User: The target is a cyclic nucleotide-binding domain-containing protein from Eubacteriales.

Target sequence: MLKLHHDDSLRYYIENYKINNMFDVNLNSHMELHCFNTNELIVLKNTTPNYLYFLVEGTAIKLENSFDTNNILKPSINNLNIIGSLEMFTQNKFEYSLRALDECIFIGIPISIIKDVAFKDPTFLSYFCKSFANFIYNNNLEISFFKKEKDAI

Starting minibinder sequence: MTKEEIFEYVFDFALENAEKYSDEEGRELITEYLDERGATEENREYAYIFLDVAFAFIRAMRGWRRFR

All structures and binding outcomes here are computed predictions, not experimental measurements.

The first variant is F11Q+I49F. Binder F11 rests against target L125, S126 and C129, and binder I49 against target Y137. Does the pair reduce affinity?

Model: Yes, it reduces predicted affinity, so the starting design remains the running best. No reliable bound arrangement emerges, which leaves the new contacts, and the part each substitution plays, unknown.

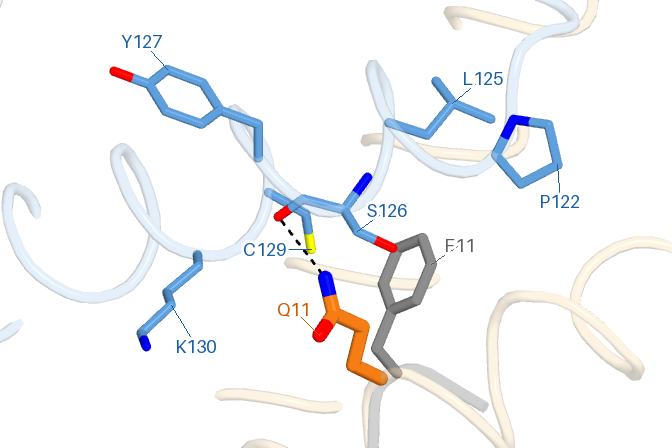
F11Q near target L125, S126 and C129, with the old side chain gray, the new one orange and target residues blue. The close-ups each come from a single predicted structure, whose polar contacts are dashed; the description keeps to bonds found in a majority of the models.

User: Binder E45 touches target Y137, and binder D52 touches target I143. Would E45R+D52P make a stronger or weaker binder?

Model: Weaker, by prediction, so neither substitution is kept. The binder's placement is uncertain. Reversing the charge beside target Y137 may be unfavorable, though its effect cannot be separated from the proline's.

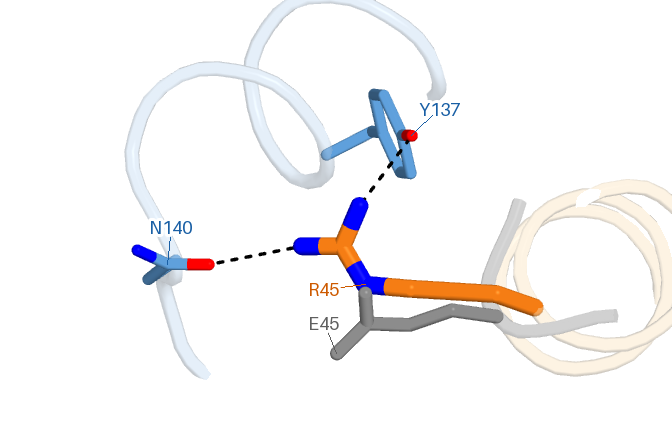
E45R with target Y137 and N140.

User: Binder Y46 lies against target Y137, while binder A54 grazes target C129. True or false: with Y46I+A54Y, the binder no longer binds as well as the running best.

Model: True, it is predicted to bind less well, and the variant is dropped. Its contacts cannot be assigned with confidence. Removing the ring at 46 could cost packing, and tyrosine may be too large for alanine's space at 54.

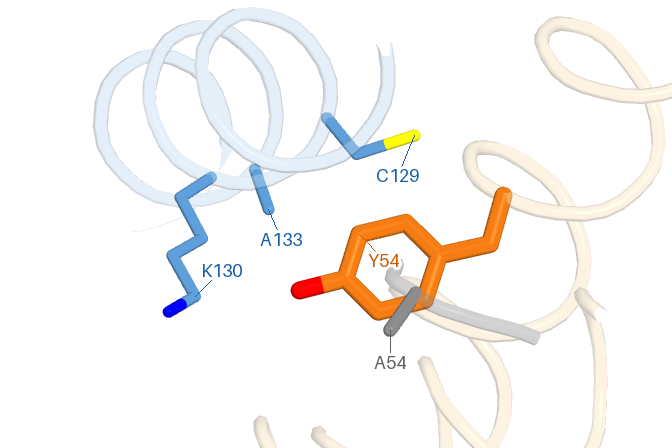
A54Y with target C129, K130 and A133.

User: Binder F50 meets target A133, and binder W64 meets target K115 and F119. What happens to binding with F50R+W64R?

Model: It probably deteriorates, so the starting design stays. The prediction settles on no dependable complex. Both substitutions exchange an aromatic ring for a positive charge, plausibly a poor match for nonpolar surfaces flanked by target lysines.

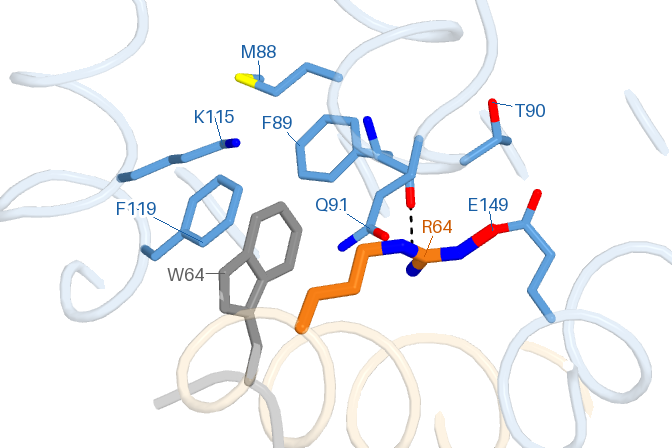
W64R with target F89, K115 and F119.

User: Binder E4 forms a salt bridge with target K130, and binder V53 sits against target A133 and I143. What is the expected outcome of E4Q+V53I?

Model: Probably diminished binding, and the pair is set aside. The bound geometry is unresolved. Glutamine lacks the charge for a salt bridge, and isoleucine may crowd the space around 53, so either could contribute.

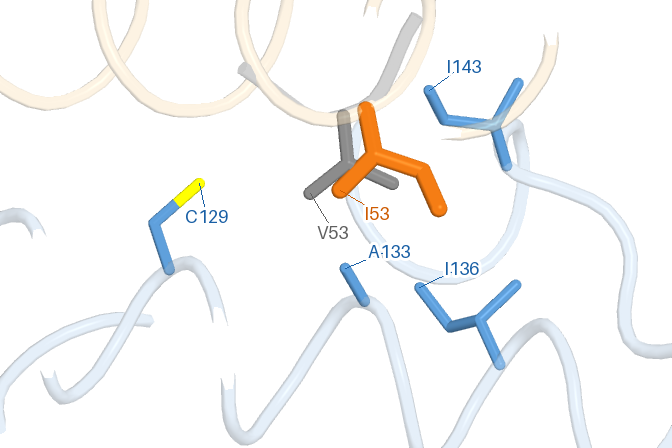
V53I with target C129, A133, I136 and I143.

User: Binder F57, in the third helix, contacts target F89, L125, F128, C129, F132 and F146. Binder W64 lies on target K115 and F119. In what direction, if any, would F57V+W64Y move binding?

Model: Upward, in the prediction, making this the running best. V57 retains target F89, C129, F132 and F146, while Y64 keeps both of tryptophan's partners. Elsewhere, binder Y46 gains a hydrogen bond to target N134 and binder I49 reaches target A133 and I136, although binder F7 loses target C129. A smaller residue in this aromatic pocket may let the helix seat better, but neither substitution is tested alone.

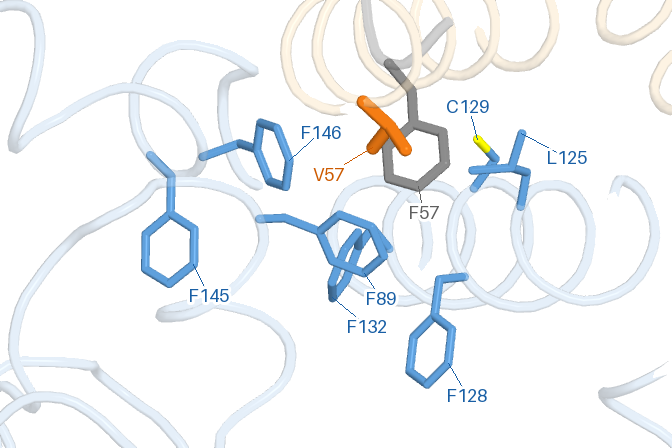
F57V with target F89, C129, F132 and F146.

User: Binder F11 contacts target L125, S126 and C129, and binder V57 occupies that aromatic pocket. Does F11T+V57L reduce affinity?

Model: Yes, predicted affinity falls, so F11 and V57 stay. T11 touches only target S126, while L57 adds target F128 to valine's partners. Extra bulk at 57 may hinder seating even as it reaches more of the pocket, though the change at 11 could also matter.

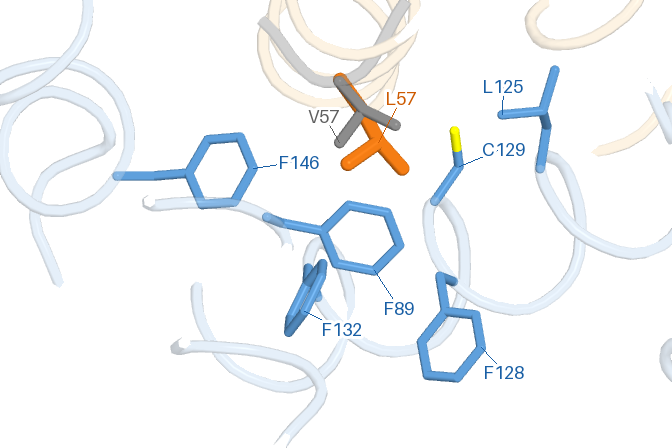
V57L with target F89, F128, F132 and F146.

User: Binder E4 now only brushes target K130, and binder E45 leans on target Y137. Would you call E4Q+E45N a stronger or weaker binder?

Model: Weaker, as modelled, and it is not carried forward. Q4 forms a hydrogen bond to target K130, but N45 has no lasting target contact. The shorter asparagine may give up packing that the new hydrogen bond cannot repay.

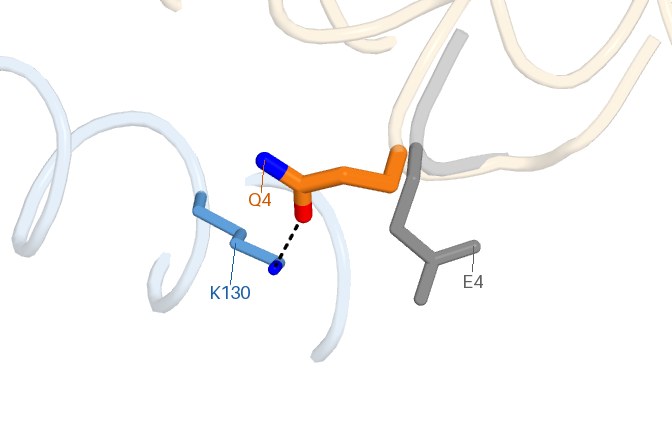
E4Q with target K130.

User: Binder D52 contacts target I143, and binder A56 contacts target F146. True or false: D52P+A56L binds less well than the running best.

Model: False; it is predicted to bind about as well, and the running best stands. P52 still meets target I143, L56 only skims target F89 and T90, and binder A60 gains contact with target F89. Proline usually strains a helix, and these contacts do not explain why it is tolerated here.

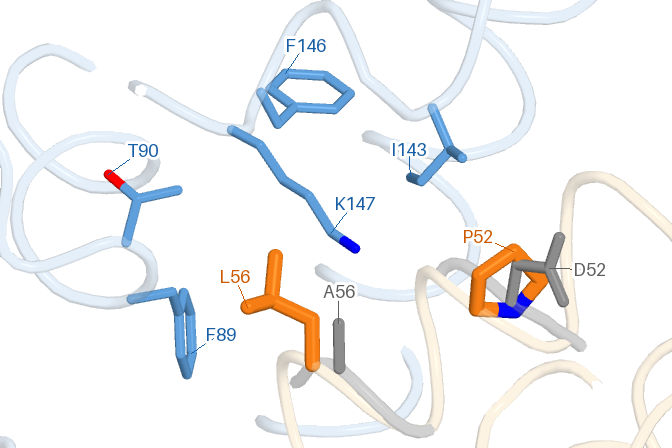
D52P+A56L with target F89, T90, I143 and F146.

User: Binder E4 grazes target K130, while binder F50 now covers target C129, K130 and A133. What happens when the binder carries E4L+F50E?

Model: Binding probably deteriorates sharply, so the variant is discarded. There is no trustworthy pose to inspect. Burying glutamate's charge where a hydrophobic ring sits is a likely cost, consistent with the variant containing F50R, though E4L may contribute.

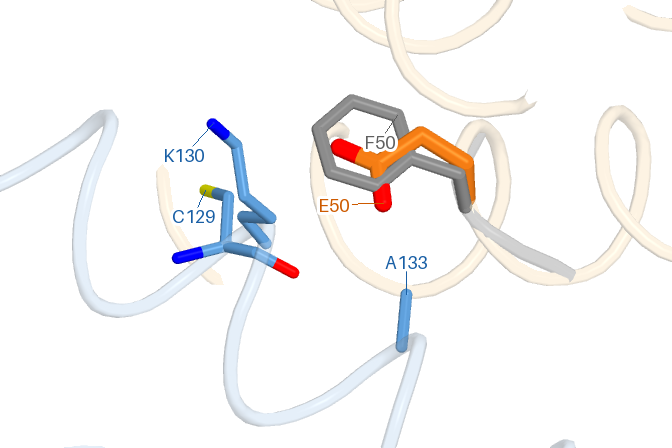
F50E with target C129, K130 and A133.

User: Binder Y46 hydrogen-bonds to target N134 and rests on target Y137. Binder V53 nestles among target C129, F132, A133 and I143. What is the expected outcome of Y46S+V53M?

Model: Probably greatly diminished binding, so Y46 and V53 remain. The binder cannot be placed reliably. Serine is likely too short to replace tyrosine, and methionine may overfill valine's space. Both readings fit the earlier variants containing Y46I and V53I.

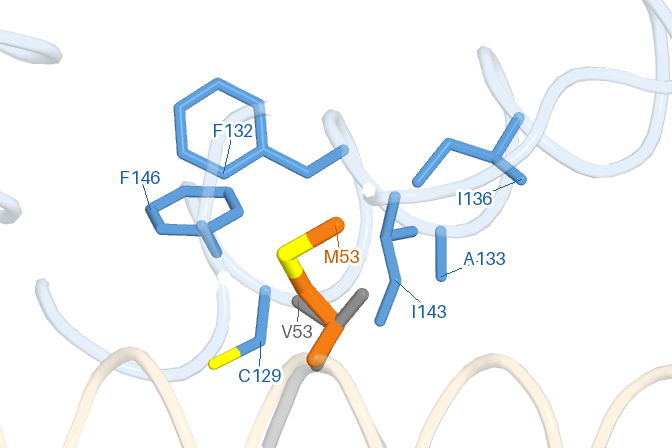
V53M with target C129, F132, A133 and I143.

User: Binder M61 touches target F89, F119 and L125, and binder Y64 touches target K115 and F119. Which way, if any, would M61A+Y64W move binding?

Model: Upward by a large predicted margin, and this becomes the running best. A61 keeps target F119 and L125 but lets go of F89. The restored W64 lies against target K115 and F119 and hydrogen-bonds to the K115 backbone. Trimming 61 may give the larger ring room to settle, so the benefit could belong to the combination.

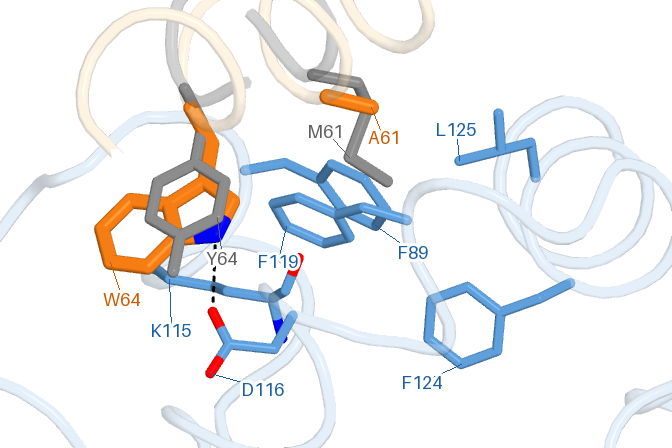
M61A+Y64W with target F89, K115, F119 and L125.

User: Binder E4 again has a salt bridge to target K130, while binder S22, in a loop, makes no stable target contact. Does E4D+S22N reduce affinity?

Model: No, predicted affinity stays about level, and the running best is unchanged. D4 preserves the salt bridge, and N22 stays off the target. The shorter acid apparently does the same job.

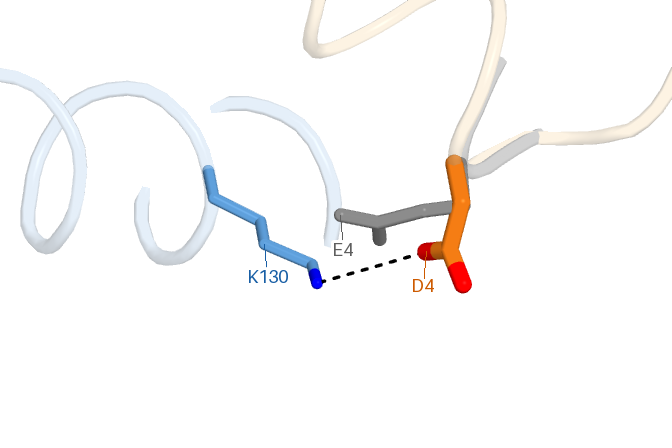
E4D with target K130.

User: Binder F11 lies across target L125, S126 and C129, and binder F50 now meets target A133. Would F11D+F50M be a stronger or weaker binder?

Model: Neither; predicted binding is comparable, and the pair is not adopted. D11 touches and hydrogen-bonds to target S126, M50 contacts target C129 and A133, and binder A54 picks up target C129. These gains may offset the lost rings. Unlike arginine or glutamate, methionine also keeps position 50 hydrophobic.

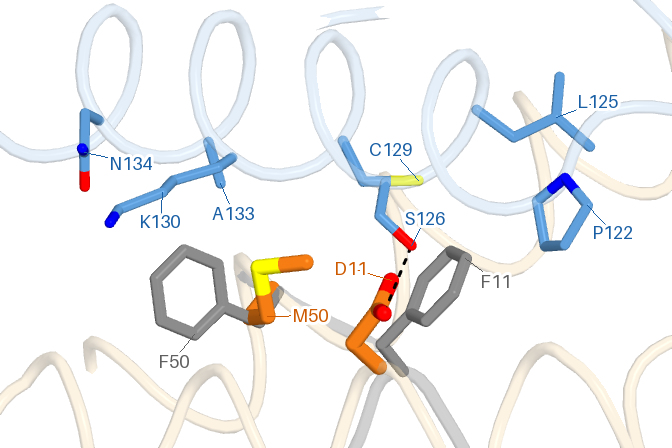
F11D+F50M with target L125, S126, C129 and A133.

User: Binder A56 sits against target F146, and binder R59 has no persistent target partner. True or false: A56Y+R59M binds less well than the running best.

Model: False; computed binding is about equal, so the running best holds. Y56 reaches target T90, F146 and K147, while M59 remains unengaged. Position 56 may lie at the rim, where a large side chain fits without adding much.

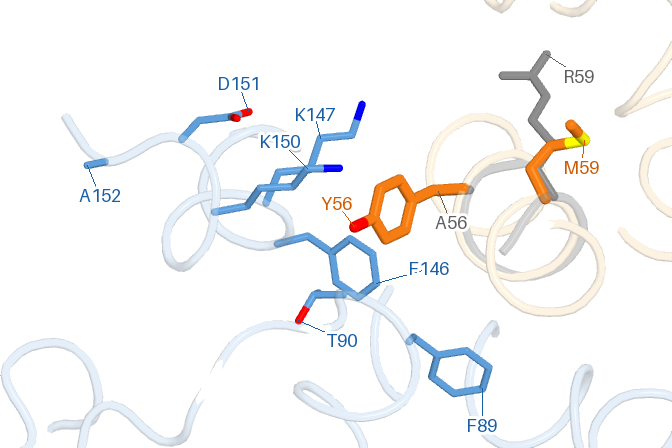
A56Y+R59M with target T90, F146 and K147.

User: Binder F7, in the first helix, contacts target S126, C129 and K130. Binder R65, in the third, contacts target K120. What happens to binding with F7E+R65L?

Model: It probably improves, and both substitutions join the running best. E7 lies along target K130 and hydrogen-bonds to target N134, while L65 touches target F119 and K120. Binder K3 gains a hydrogen bond to target N134, and binder Y46 settles against target A133 and N134, though binder E4 loses its salt bridge. Glutamate may suit its polar neighbors, and leucine may help by replacing a positive charge beside a lysine with nonpolar surface. Their separate shares are unknown.

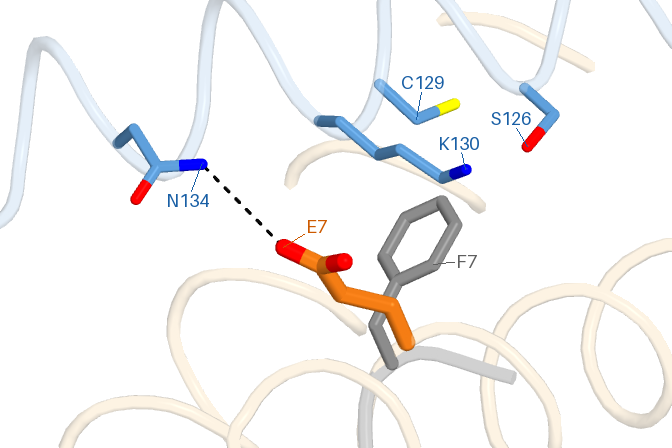
F7E with target S126, C129, K130 and N134.

User: Binder E42 hydrogen-bonds to target Y137, and binder A56 now lacks a consistent target contact. What is the expected outcome of E42L+A56K?

Model: Probably unchanged binding, so neither is kept. L42 only brushes target Y137, K56 meets target F146, and binder D23 loses its salt bridge to target K147. The new packing may balance the losses, or those polar contacts may contribute little.

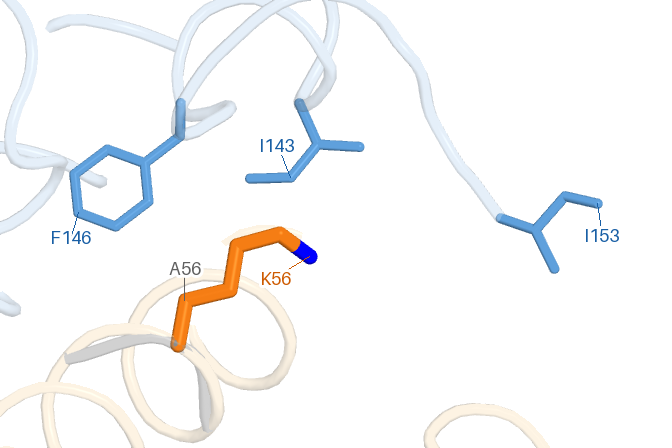
A56K with target I143, F146 and I153.

User: Binder W64 rests on target K115, D116 and F119, and the binder's terminal R68 forms a salt bridge with target D116. In what direction, if any, would W64Y+R68N move binding?

Model: In neither direction, as predicted, so W64 and R68 stay. Y64 keeps the same partners and adds a hydrogen bond to target D116, while N68 has no stable hold on the target. That bond may compensate for the missing salt bridge.

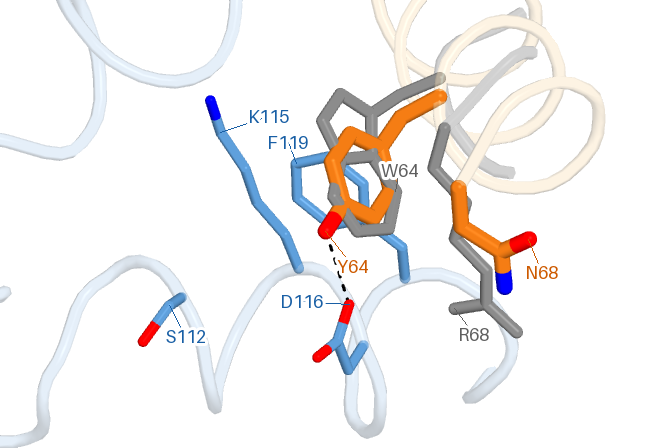
W64Y+R68N with target K115, D116 and F119.

User: Which design is best overall?

Model: The one carrying F7E+F57V+M61A+R65L, with position 64 back at its original tryptophan. It is predicted to bind far better than the start, and its interface is modelled with confidence.

Final sequence: MTKEEIEEYVFDFALENAEKYSDEEGRELITEYLDERGATEENREYAYIFLDVAFAVIRAARGWLRFR

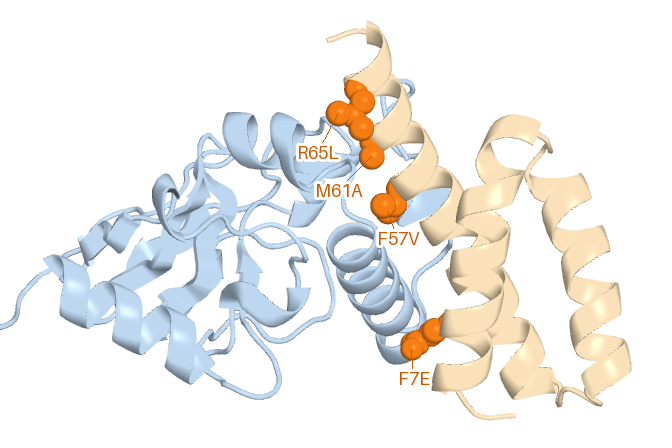
The whole final complex, with the target pale blue, the binder pale orange and side chains that differ from the start as orange spheres.

User: What does this target want from a binder?

Model: The predictions favor a mostly hydrophobic face on the binder's third helix, with compact side chains at its center. Binder V53, V57 and A61 together meet target F89, F119, L125, C129, F132 and F146. Larger residues flank them: binder Y46, I49 and F50 cover the target helix from C129 to Y137, while an aromatic residue at 64 and leucine at 65 meet target F119.

Around that core, the favored design places binder K3, E7 and Y46 in hydrogen bonds with target N134, and keeps binder E45 against target Y137. Binder positions 52 and 56 appear permissive, and F11 can give way to aspartate, at least alongside F50M.

The predictions argue against charge at 50, extra bulk at 53, 54, 57 or 61, loss of the ring at 46, and arginine or asparagine at 45. Because every variant changes two residues, each of these preferences is an inference from paired substitutions.